A loop tryptophan marks this site on tyrosine-protein phosphatase yvh1 isoform X1 from Copidosoma floridanum, with acidic residues and a hydrophobic stretch nearby. The sequence used may be just one domain of the protein. All structures and binding effects here were predicted by computation, and none is an experimental finding.

Target: MHGYVYIHITQIKCKRCRSLLFTEEASPPLDSHGQLIKAGERSTKCNSDVPEECLFLAEENMPDWVQEVVDRENWIKGKLYCPLCHARIGSFDFVSTKKCNCGEYVPPPIRITYSKVDSPHR

Starting nanobody: QVQLVETGGGLVQAGGSLRLSCATSGFTISKYATGWYRQAPGKERELVASIFSSGKIKYADSVKGRFTISRDNAKNTISLEMNSLKPDDTAVYYCNIRIYGKYGGNNWGQGTQVTVSS

Predicted complex (target, then binder):
């Protein structure tokens, strides 16, 4: 008698072409304070009830296609586009120290715009 | 207080060597990505080398094989051994700890000048 172990892999896909951009296991999404966003949850902007417009990724866990762009841009800053259809997905910035709305935190360096992806964090 | 202080810069002849050191305080450096950036006059800052919290190391292509980054977690120091220096390596070198979250506002030092003469 065996129970089943269900492995839930939450996929983040390009909204335009539906290509896989990353999985939550490989690239855990973070809020603007660098804390993990749990599956099915939506973060808000700090010090408000307004929904966050972006999810964030840490540099250690960035998808390979993101790392290729970051390397090409010398780890400074740039825009991110879907590797298949070239739709705008987000941006990165490794040199800014701009803090979030509450003034206490510097967000993680990689931003993925919610409106450009299909995500369970909507 | 988060602090980063770079030392070891100077003037060196092409082909020479320098060792940069970054003294850090106010946090545990093994928990964060750390590294070195540089900025030449009229250019934007660029990555030279980094150590991720996992211990993985990344070098810019222009310095691979010539530079070695290291981290001493017990002393809270980050070092950059620079060999086979070229005039194009001339820049201000900045220690960096990529801290997001509450400590992020103090994640750069003041920089140390490296000048490589031909």
């Amino acid at each position: 008698m065996h129970g089943y172990v269900y492995i839930h892999i939450t996929q983040i896909k390009c909204k335009r072409c539906r290509s896989l951009l990353f999985t939550e296991e490989a690239s855990p999404p973070l809020d603007s304070h660098g804390q993990l966003i749990k599956a099915g949850e939506r973060s808000t902007k700090c010090n408000s009830d307004v929904p966050e417009e972006c999810l964030f990724l840490a540099e250690e866990n960035m998808p390979d296609w993101v790392q290729e762009v970051v390397d090409r841009e010398n780890w400074i800053k740039g825009k991110l586009y879907c590797p298949l259809c070239h739709a705008r997905i987000g941006s990165f910035d490794f040199v800014s120290t701009k803090k979030c709305n509450c003034g206490e935190y510097v967000p993680p360096p990689i931003r993925i715009t919610y409106s450009k992806v299909d995500s369970p964090h909507r | 207080q988060v602090q980063l202080v770079e030392t070891g810069g100077g003037l060196v002849q092409a082909g020479g060597s320098l060792r940069l050191s970054c003294a850090t305080s106010g946090f545990t450096i093994s928990k964060y990505a750390t590294g070195w950036y540089r900025q030449a006059p009229g250019k934007e800052r660029e990555l030279v080398a980094s150590i991720f919290s996992s211990g993985k190391i990344k070098y810019a292509d222009s310095v691979k094989g010539r530079f070695t980054i290291s981290r001493d977690n017990a002393k809270n120091t980050i070092s950059l051994e620079m060999n086979s220096l070229k005039p194009d390596d001339t820049a201000v070198y900045y220690c960096n700890i990529r801290i997001y979250g509450k400590y992020g506002g103090n994640n750069w030092g003041q920089g140390t000048q490296v000048t490589v003469s031909s």

Numbering runs sequentially along each chain and follows no antibody scheme. In the starting design, the binder's framework and CDR2 gathered around the target's Trp75, CDR2 also met the target's Glu59 and Glu60, and CDR3 reached the target's Phe94, Val106 and Pro108. Every variant was made from the incumbent, the best design so far, and compared with it. All edits were to the binder.

## Variant 1: p.Lys102Arg

Lys102, in CDR3, packed against the target's Tyr105. With arginine there, predicted binding was about the same, and the edit was not kept. Arg102 retained the packing and added a hydrogen bond to that tyrosine, apparently of little net value.

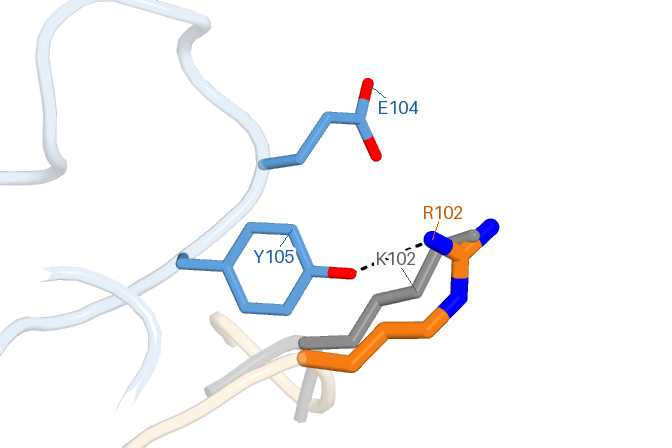
The p.Lys102Arg edit beside target Glu104 and Tyr105, with the old side chain gray, the new one orange and target residues blue. The close-ups each come from a single predicted structure, whose polar contacts are dashed; the discussion ignores those that don't recur across predictions.

## Variant 2: p.Arg98His and p.Asn107Asp

In CDR3, Arg98 formed a salt bridge with the target's Glu59 and packed on it and Phe94, while Asn107 grazed the target's Thr97. The pair was predicted to bind far more weakly and was dropped. No reliable pose emerged. Histidine lacks arginine's reach and dependable charge, but either edit could have been responsible.

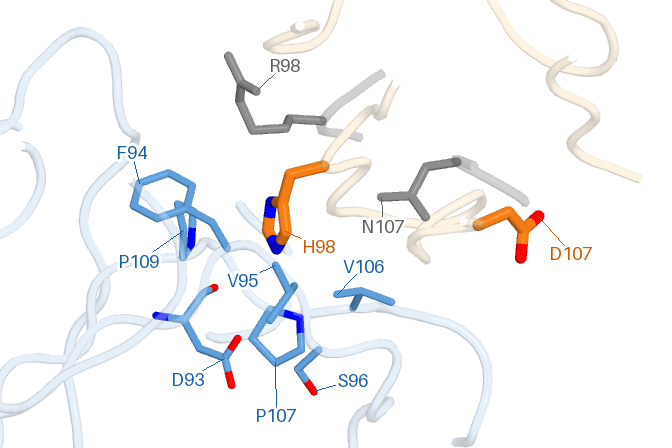
The p.Arg98His and p.Asn107Asp edits, with target Asp93 to Ser96, Val106, Pro107 and Pro109.

## Variant 3: p.Ser54Thr and p.Lys102Gly

Ser54, in CDR2, only brushed the target's Glu60, and Lys102 lay against the target's Tyr105. Predicted binding hardly moved, so the incumbent stayed. Thr54 found no stable contact, Gly102 skimmed the target's Glu104 and Tyr105, and the binder's Ser53 lost a hydrogen bond to Glu60. The lost contacts seemed dispensable.

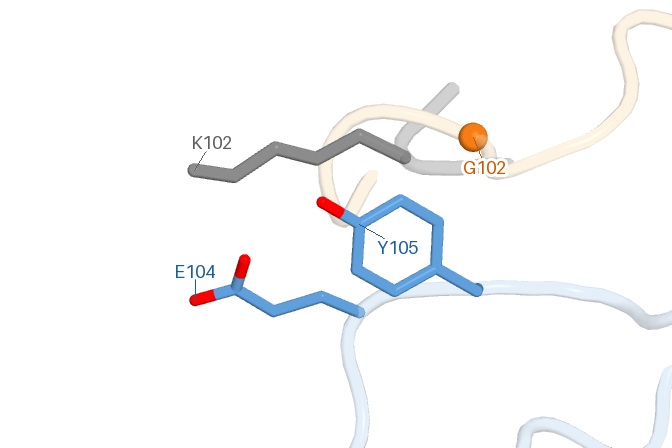
The p.Lys102Gly edit near target Glu104 and Tyr105.

## Variant 4: p.Arg98Ser

This edit alone replaced the arginine that paired with the target's Glu59 and rested on its Phe94. The variant was predicted to bind more weakly and was set aside. Its pose was too uncertain for contacts to be read. Serine probably could supply neither the charge nor the long packing surface of arginine.

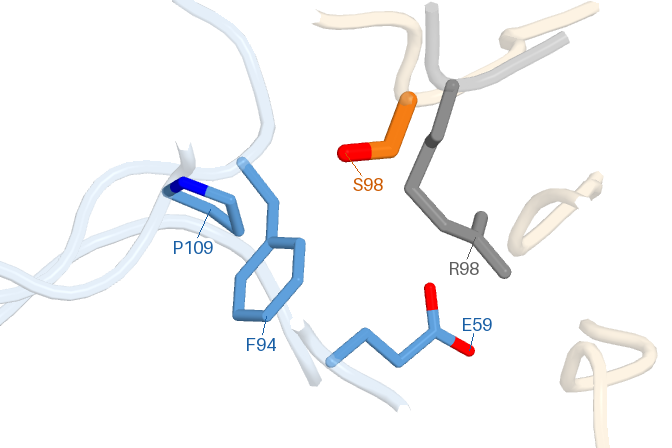
The p.Arg98Ser edit with target Glu59, Phe94 and Pro109.

## Variant 5: p.Lys102Gly

The lysine lying on the target's Tyr105 was now removed with no accompanying edit. Binding was predicted to be essentially unchanged, and the incumbent remained. Gly102 kept only a glancing contact with Tyr105, and the binder's Gly101 switched its backbone hydrogen bond from the target's Val106 to its His33. The side chain at 102 evidently contributed little.

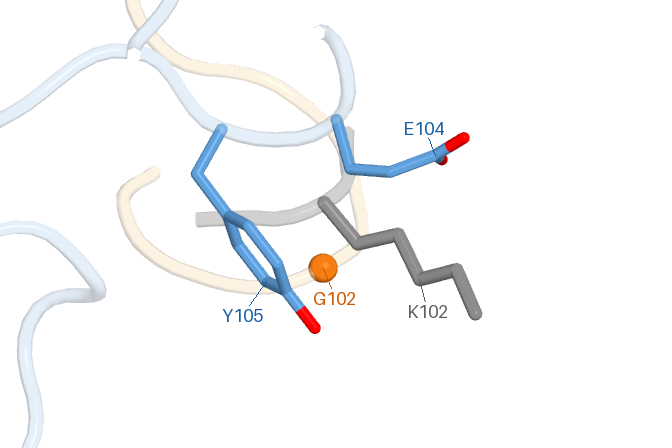
The p.Lys102Gly edit alongside target Glu104 and Tyr105.

## Variant 6: p.Ser54Arg

Ser54 sat at the edge of the target's Glu60. Arginine in its place was predicted to bind more weakly and was not adopted. Despite the complementary charge, it formed no salt bridge and still only brushed Glu60. The binder's Phe52 lost its packing on the target's Glu59 and Glu60, and the binder's Leu47 exchanged its backbone hydrogen bond to the target's Asn74 for packing. The bulky side chain may have unseated its neighbours.

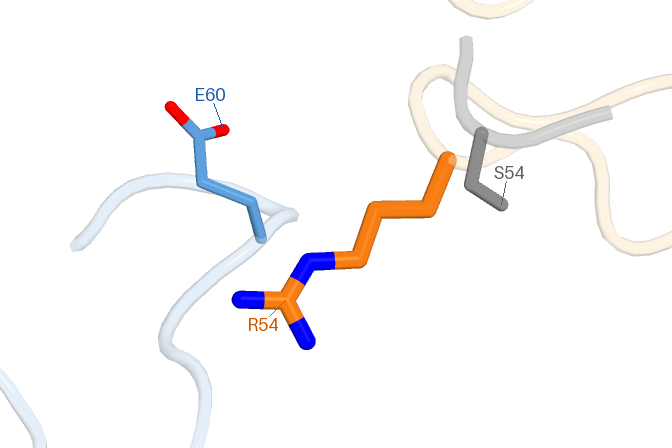
The p.Ser54Arg edit near target Glu60, with the old binder laid onto the new pose.

## Variant 7: p.Ser53Thr

Ser53, in CDR2, hydrogen-bonded to the target's Glu60 through both backbone and side chain. The threonine variant was predicted to bind more tightly and became the incumbent. Thr53 kept the side-chain bond but not the backbone one, so the contacts did not explain the gain. Its branched side chain may have steadied the loop.

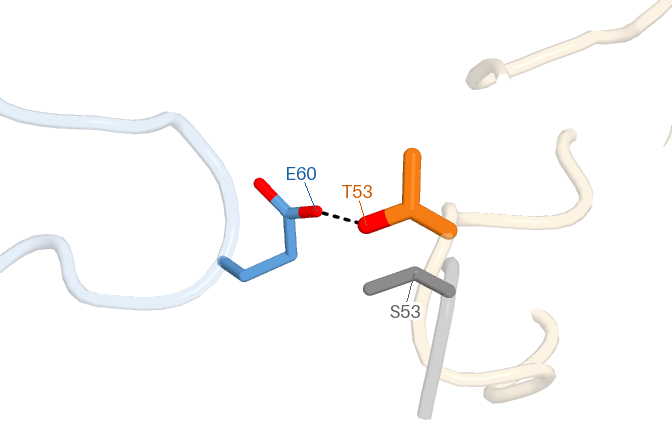
The p.Ser53Thr edit next to target Glu60.

## Variant 8: p.Phe52Leu and p.Arg98Ser

Phe52, in CDR2, packed on the target's Glu59 and Trp75, and Arg98 engaged the target's Glu59 and Phe94. Together the edits were predicted to bind far more weakly, and both were discarded. Leu52 held only Trp75, while Ser98 lost the salt bridge and scarcely reached either partner. The binder's Tyr37 also came off the target's Trp75 and Ile76, though some packing appeared elsewhere. Since p.Arg98Ser had been unfavorable alone, the leucine's share was unclear.

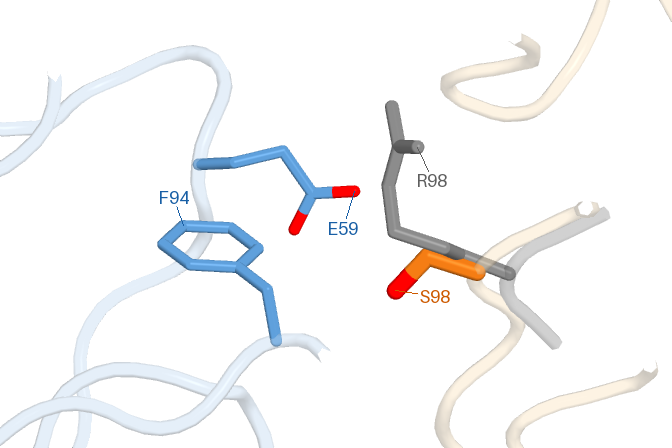
The p.Arg98Ser edit with target Glu59 and Phe94.

## Variant 9: p.Ile99Gly

Ile99, in CDR3, made only slight contact with the target's Val106. Tighter binding was predicted for the glycine variant, which took over as incumbent with Thr53 retained. Gly99 was equally marginal, but the binder's Tyr100 regained the packing on the target's Leu30, Gly34 and Ala58 that it had in the starting design. Glycine's backbone freedom plausibly let the loop settle against the target.

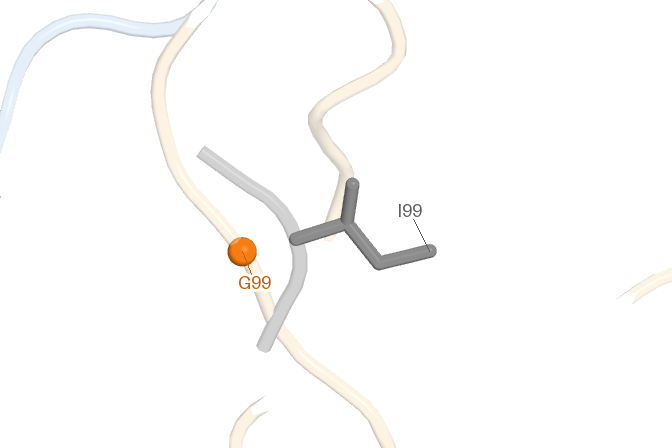
The p.Ile99Gly edit, with no target residue close enough to be drawn.

## Variant 10: p.Thr53Lys

Thr53 hydrogen-bonded to the target's Glu60. Lysine left predicted binding about level, and threonine stayed. Lys53 barely reached Glu60 and made no salt bridge. That the hydrogen bond could go without a predicted penalty suggested it was not the source of threonine's advantage over serine.

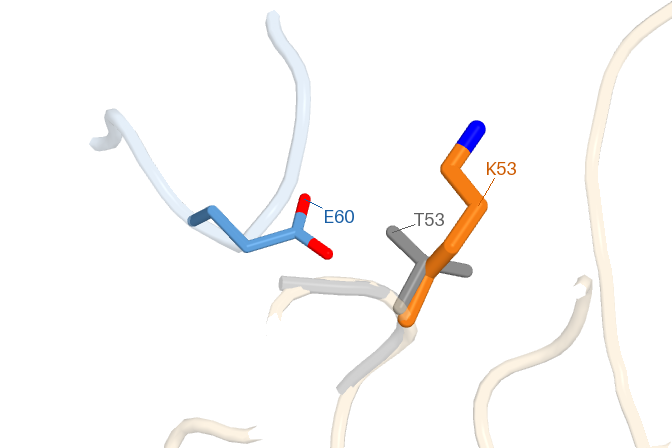
The p.Thr53Lys edit next to target Glu60.

## Variant 11: p.Gly101Ser

Gly101, in CDR3, shared a backbone hydrogen bond with the target's Val106. The serine variant was predicted to bind much more weakly and was rejected. That bond disappeared, leaving Ser101 in faint contact with the target's Glu104 and Tyr105. The binder's Lys102 left Tyr105, and its Tyr37 lost packing on the target's Trp75 and Ile76. The loop may have needed a conformation or close approach that only glycine readily allows.

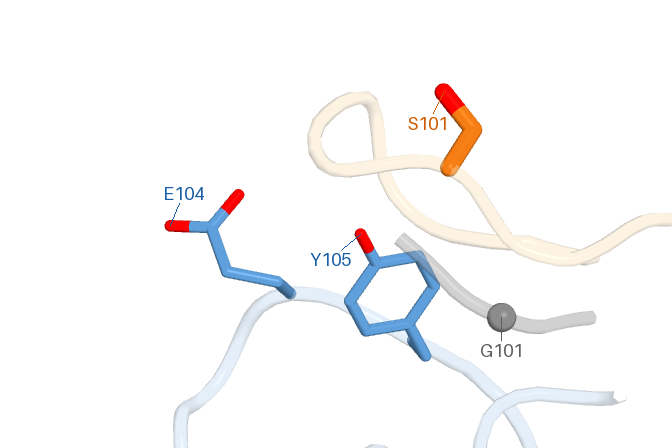
The p.Gly101Ser edit near target Glu104 and Tyr105, with the old binder laid onto the new pose.

## Variant 12: p.Phe52Leu and p.Gly104Trp

Phe52 covered the target's Glu59, Glu60 and Trp75, while Gly104, in CDR3, grazed the target's Val106. Predicted binding was far weaker, and neither edit was kept. Leu52 only skimmed Glu59 and Trp75, and Trp104 found no steady partner. The binder's Asn106 lost its hold on the target's Phe94 and Val95, although the binder's Arg98 and Trp108 picked up contacts. Lost aromatic surface, a crowded CDR3 or both could have been the cause.

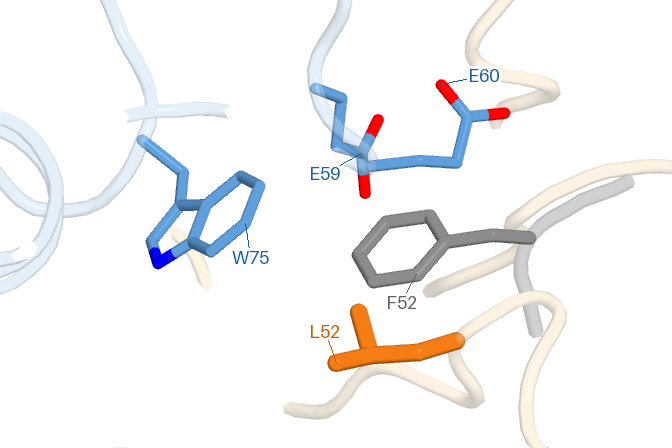
The p.Phe52Leu edit with target Glu59, Glu60 and Trp75.

## Variant 13: p.Asn106Leu

The binder's Asn106, in CDR3, hydrogen-bonded to the backbone of the target's Phe94 and Val95 and packed on Val95. With leucine, the design was predicted to bind far more weakly, so asparagine stayed. Leu106 made no lasting contact. A bulky nonpolar side chain probably fitted poorly against polar backbone groups.

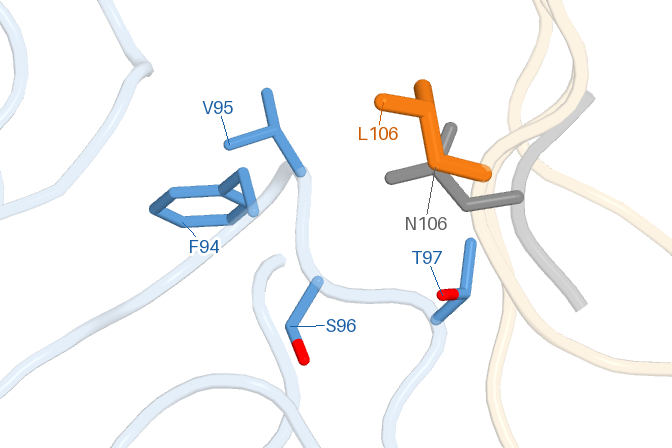
The p.Asn106Leu edit facing target Phe94, Val95, Ser96 and Thr97.

## Variant 14: p.Asn106Ser

Serine replaced the same asparagine, with its bonds to the backbone of the target's Phe94 and Val95. This variant was predicted to bind about as tightly as the incumbent, which was retained. Ser106 lost the hydrogen bonds but still packed on Val95. Those bonds alone therefore could not explain the leucine result; a small, polar side chain seemed to be what mattered.

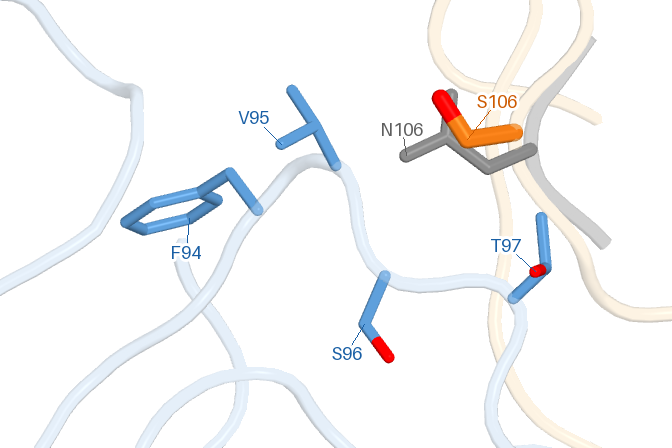
The p.Asn106Ser edit facing target Phe94, Val95, Ser96 and Thr97.

## Variant 15: p.Lys58Leu

The binder's Lys58, in CDR2, formed a salt bridge with Asp71 in a target helix and packed on the target's Trp75. Much weaker binding was predicted with leucine, and the edit was dropped. Leu58 still packed on Trp75, which pointed to the lost charge pair as the likely cost in this pose.

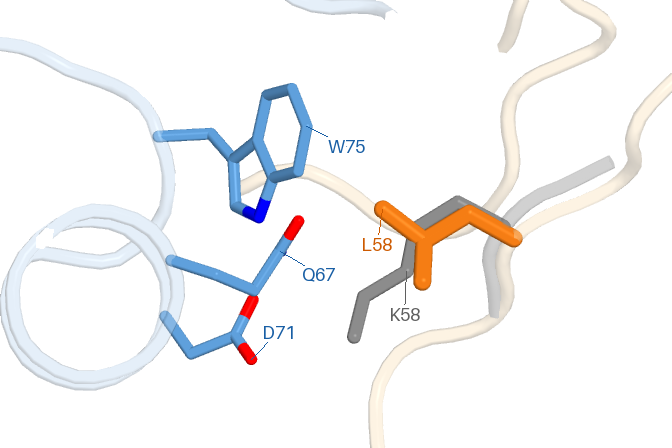
The p.Lys58Leu edit with target Gln67, Asp71 and Trp75.

## Variant 16: p.Phe52Val and p.Tyr100Arg

Phe52 lay on the target's Glu59, Glu60 and Trp75, and Tyr100, in CDR3, on the target's Leu30, Gly34, Ala58 and Pro108. This combination was predicted to bind far more weakly and went no further. Val52 reached only Glu59, while Arg100 traded its packing for a salt bridge with Glu60. The binder's Tyr37 lost packing on the target's Trp75 and Ile76, and its Leu47 lost the backbone bond to the target's Asn74. The new charge pair apparently could not offset removing two aromatic rings, whose separate effects remained unknown.

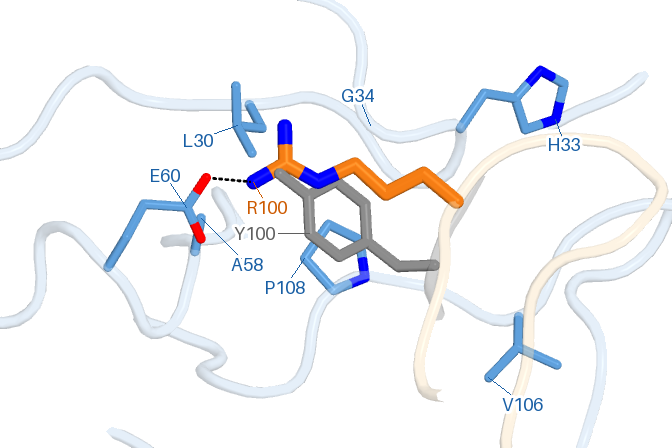
The p.Tyr100Arg edit with target residues including Leu30, Gly34, Ala58, Glu60 and Pro108.

## Variant 17: p.Lys58Leu and p.Arg98Val

Lys58 paired with the target's Asp71 and packed on its Trp75; Arg98 paired with the target's Glu59 and packed on its Phe94. The variant was predicted to bind much more weakly, and the incumbent stood. No trustworthy pose was obtained. Removing both positive charges plausibly destabilized the interface, though p.Lys58Leu alone had already carried a large predicted loss.

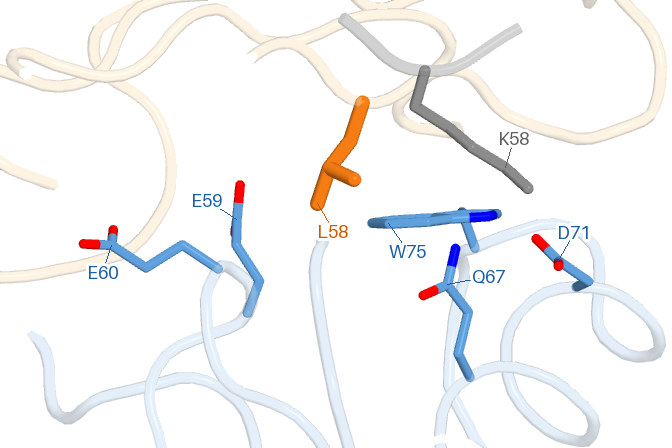
The p.Lys58Leu edit with target Glu59, Glu60, Gln67, Asp71 and Trp75.

## Variant 18: p.Tyr100Phe and p.Lys102Asp

Tyr100 packed on the target's Leu30, Gly34, Ala58 and Pro108, and Lys102 on the target's Tyr105. The pair was predicted to bind more tightly and became the incumbent. The pose shifted, leaving Phe100 just brushing the target's Ser96 and Thr97 and Asp102 without a steady partner. The binder's Lys58 and Arg98 lost their salt bridges, and its Gly101 lost the bond to the target's Val106.

CDR1 made new contacts instead: Lys31 formed a salt bridge and a hydrogen bond with the target's Glu104, and Tyr32 hydrogen-bonded to the target's Lys99. The gain seemed to come from this rearrangement, and neither edit could be credited alone.

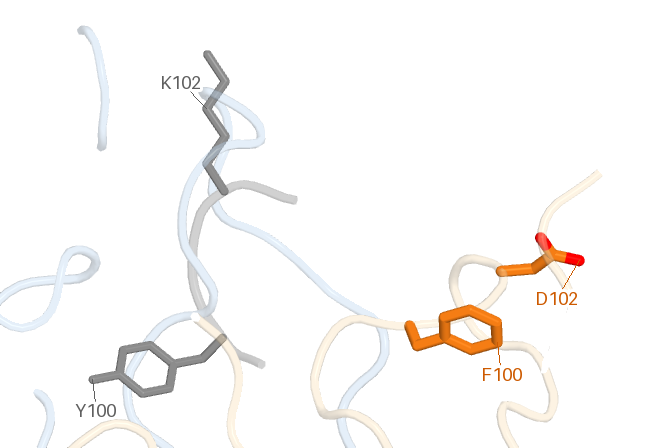
The p.Tyr100Phe and p.Lys102Asp edits, with the old binder laid onto the new pose and no target residue close enough to be drawn.

## The final design

The best design overall was variant 18, carrying p.Ser53Thr, p.Ile99Gly, p.Tyr100Phe and p.Lys102Asp. It was predicted to bind far more tightly than the starting nanobody, and its interface was modelled with confidence.

Final nanobody: QVQLVETGGGLVQAGGSLRLSCATSGFTISKYATGWYRQAPGKERELVASIFTSGKIKYADSVKGRFTISRDNAKNTISLEMNSLKPDDTAVYYCNIRGFGDYGGNNWGQGTQVTVSS

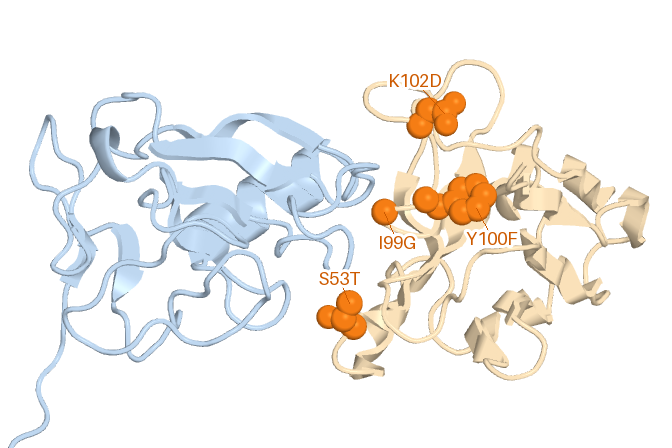
The whole final complex, with the target pale blue, the binder pale orange and side chains that differ from the start as orange spheres.

## What the target wants

The predictions favored a close fit around the target's Asn74, Trp75 and Ile76. In both poses the binder's Tyr37 and Leu47 hydrogen-bonded to this loop's backbone, while Leu47, Phe52 and Lys58 packed on the tryptophan. Lysine was preferred to leucine at 58, although its salt bridge did not survive the shift. An aromatic ring at 52 looked prudent, but that position was never edited alone.

Along the target's stretch from Asp93 to Pro109, the predictions favored arginine at binder position 98. In the final pose it bonded to the backbone of the target's Asp93 and Pro107 and packed on Phe94, Val106 and Pro109, so its reach may matter as much as its charge. The binder's Gly99 and Asn107 bonded to the backbone of the target's Ser96 and Val95, respectively, and its Trp108 packed on Val95. In CDR1, Lys31 supplied a positive charge for the target's Glu104, and Phe27 and Tyr32 supplied rings for the target's Lys99.

Elsewhere in the binder, the predictions favored threonine or lysine at 53, a small residue at 54, glycine at 99 and 101, and a small polar residue at 106, all tested before the pose shifted. Position 102 was permissive, and Phe100 with Asp102 was supported only as a pair. They argued against shortening Arg98, adding a side chain at 101, putting leucine at 58 or 106, and placing arginine at 54 merely because the target's Glu60 lies nearby.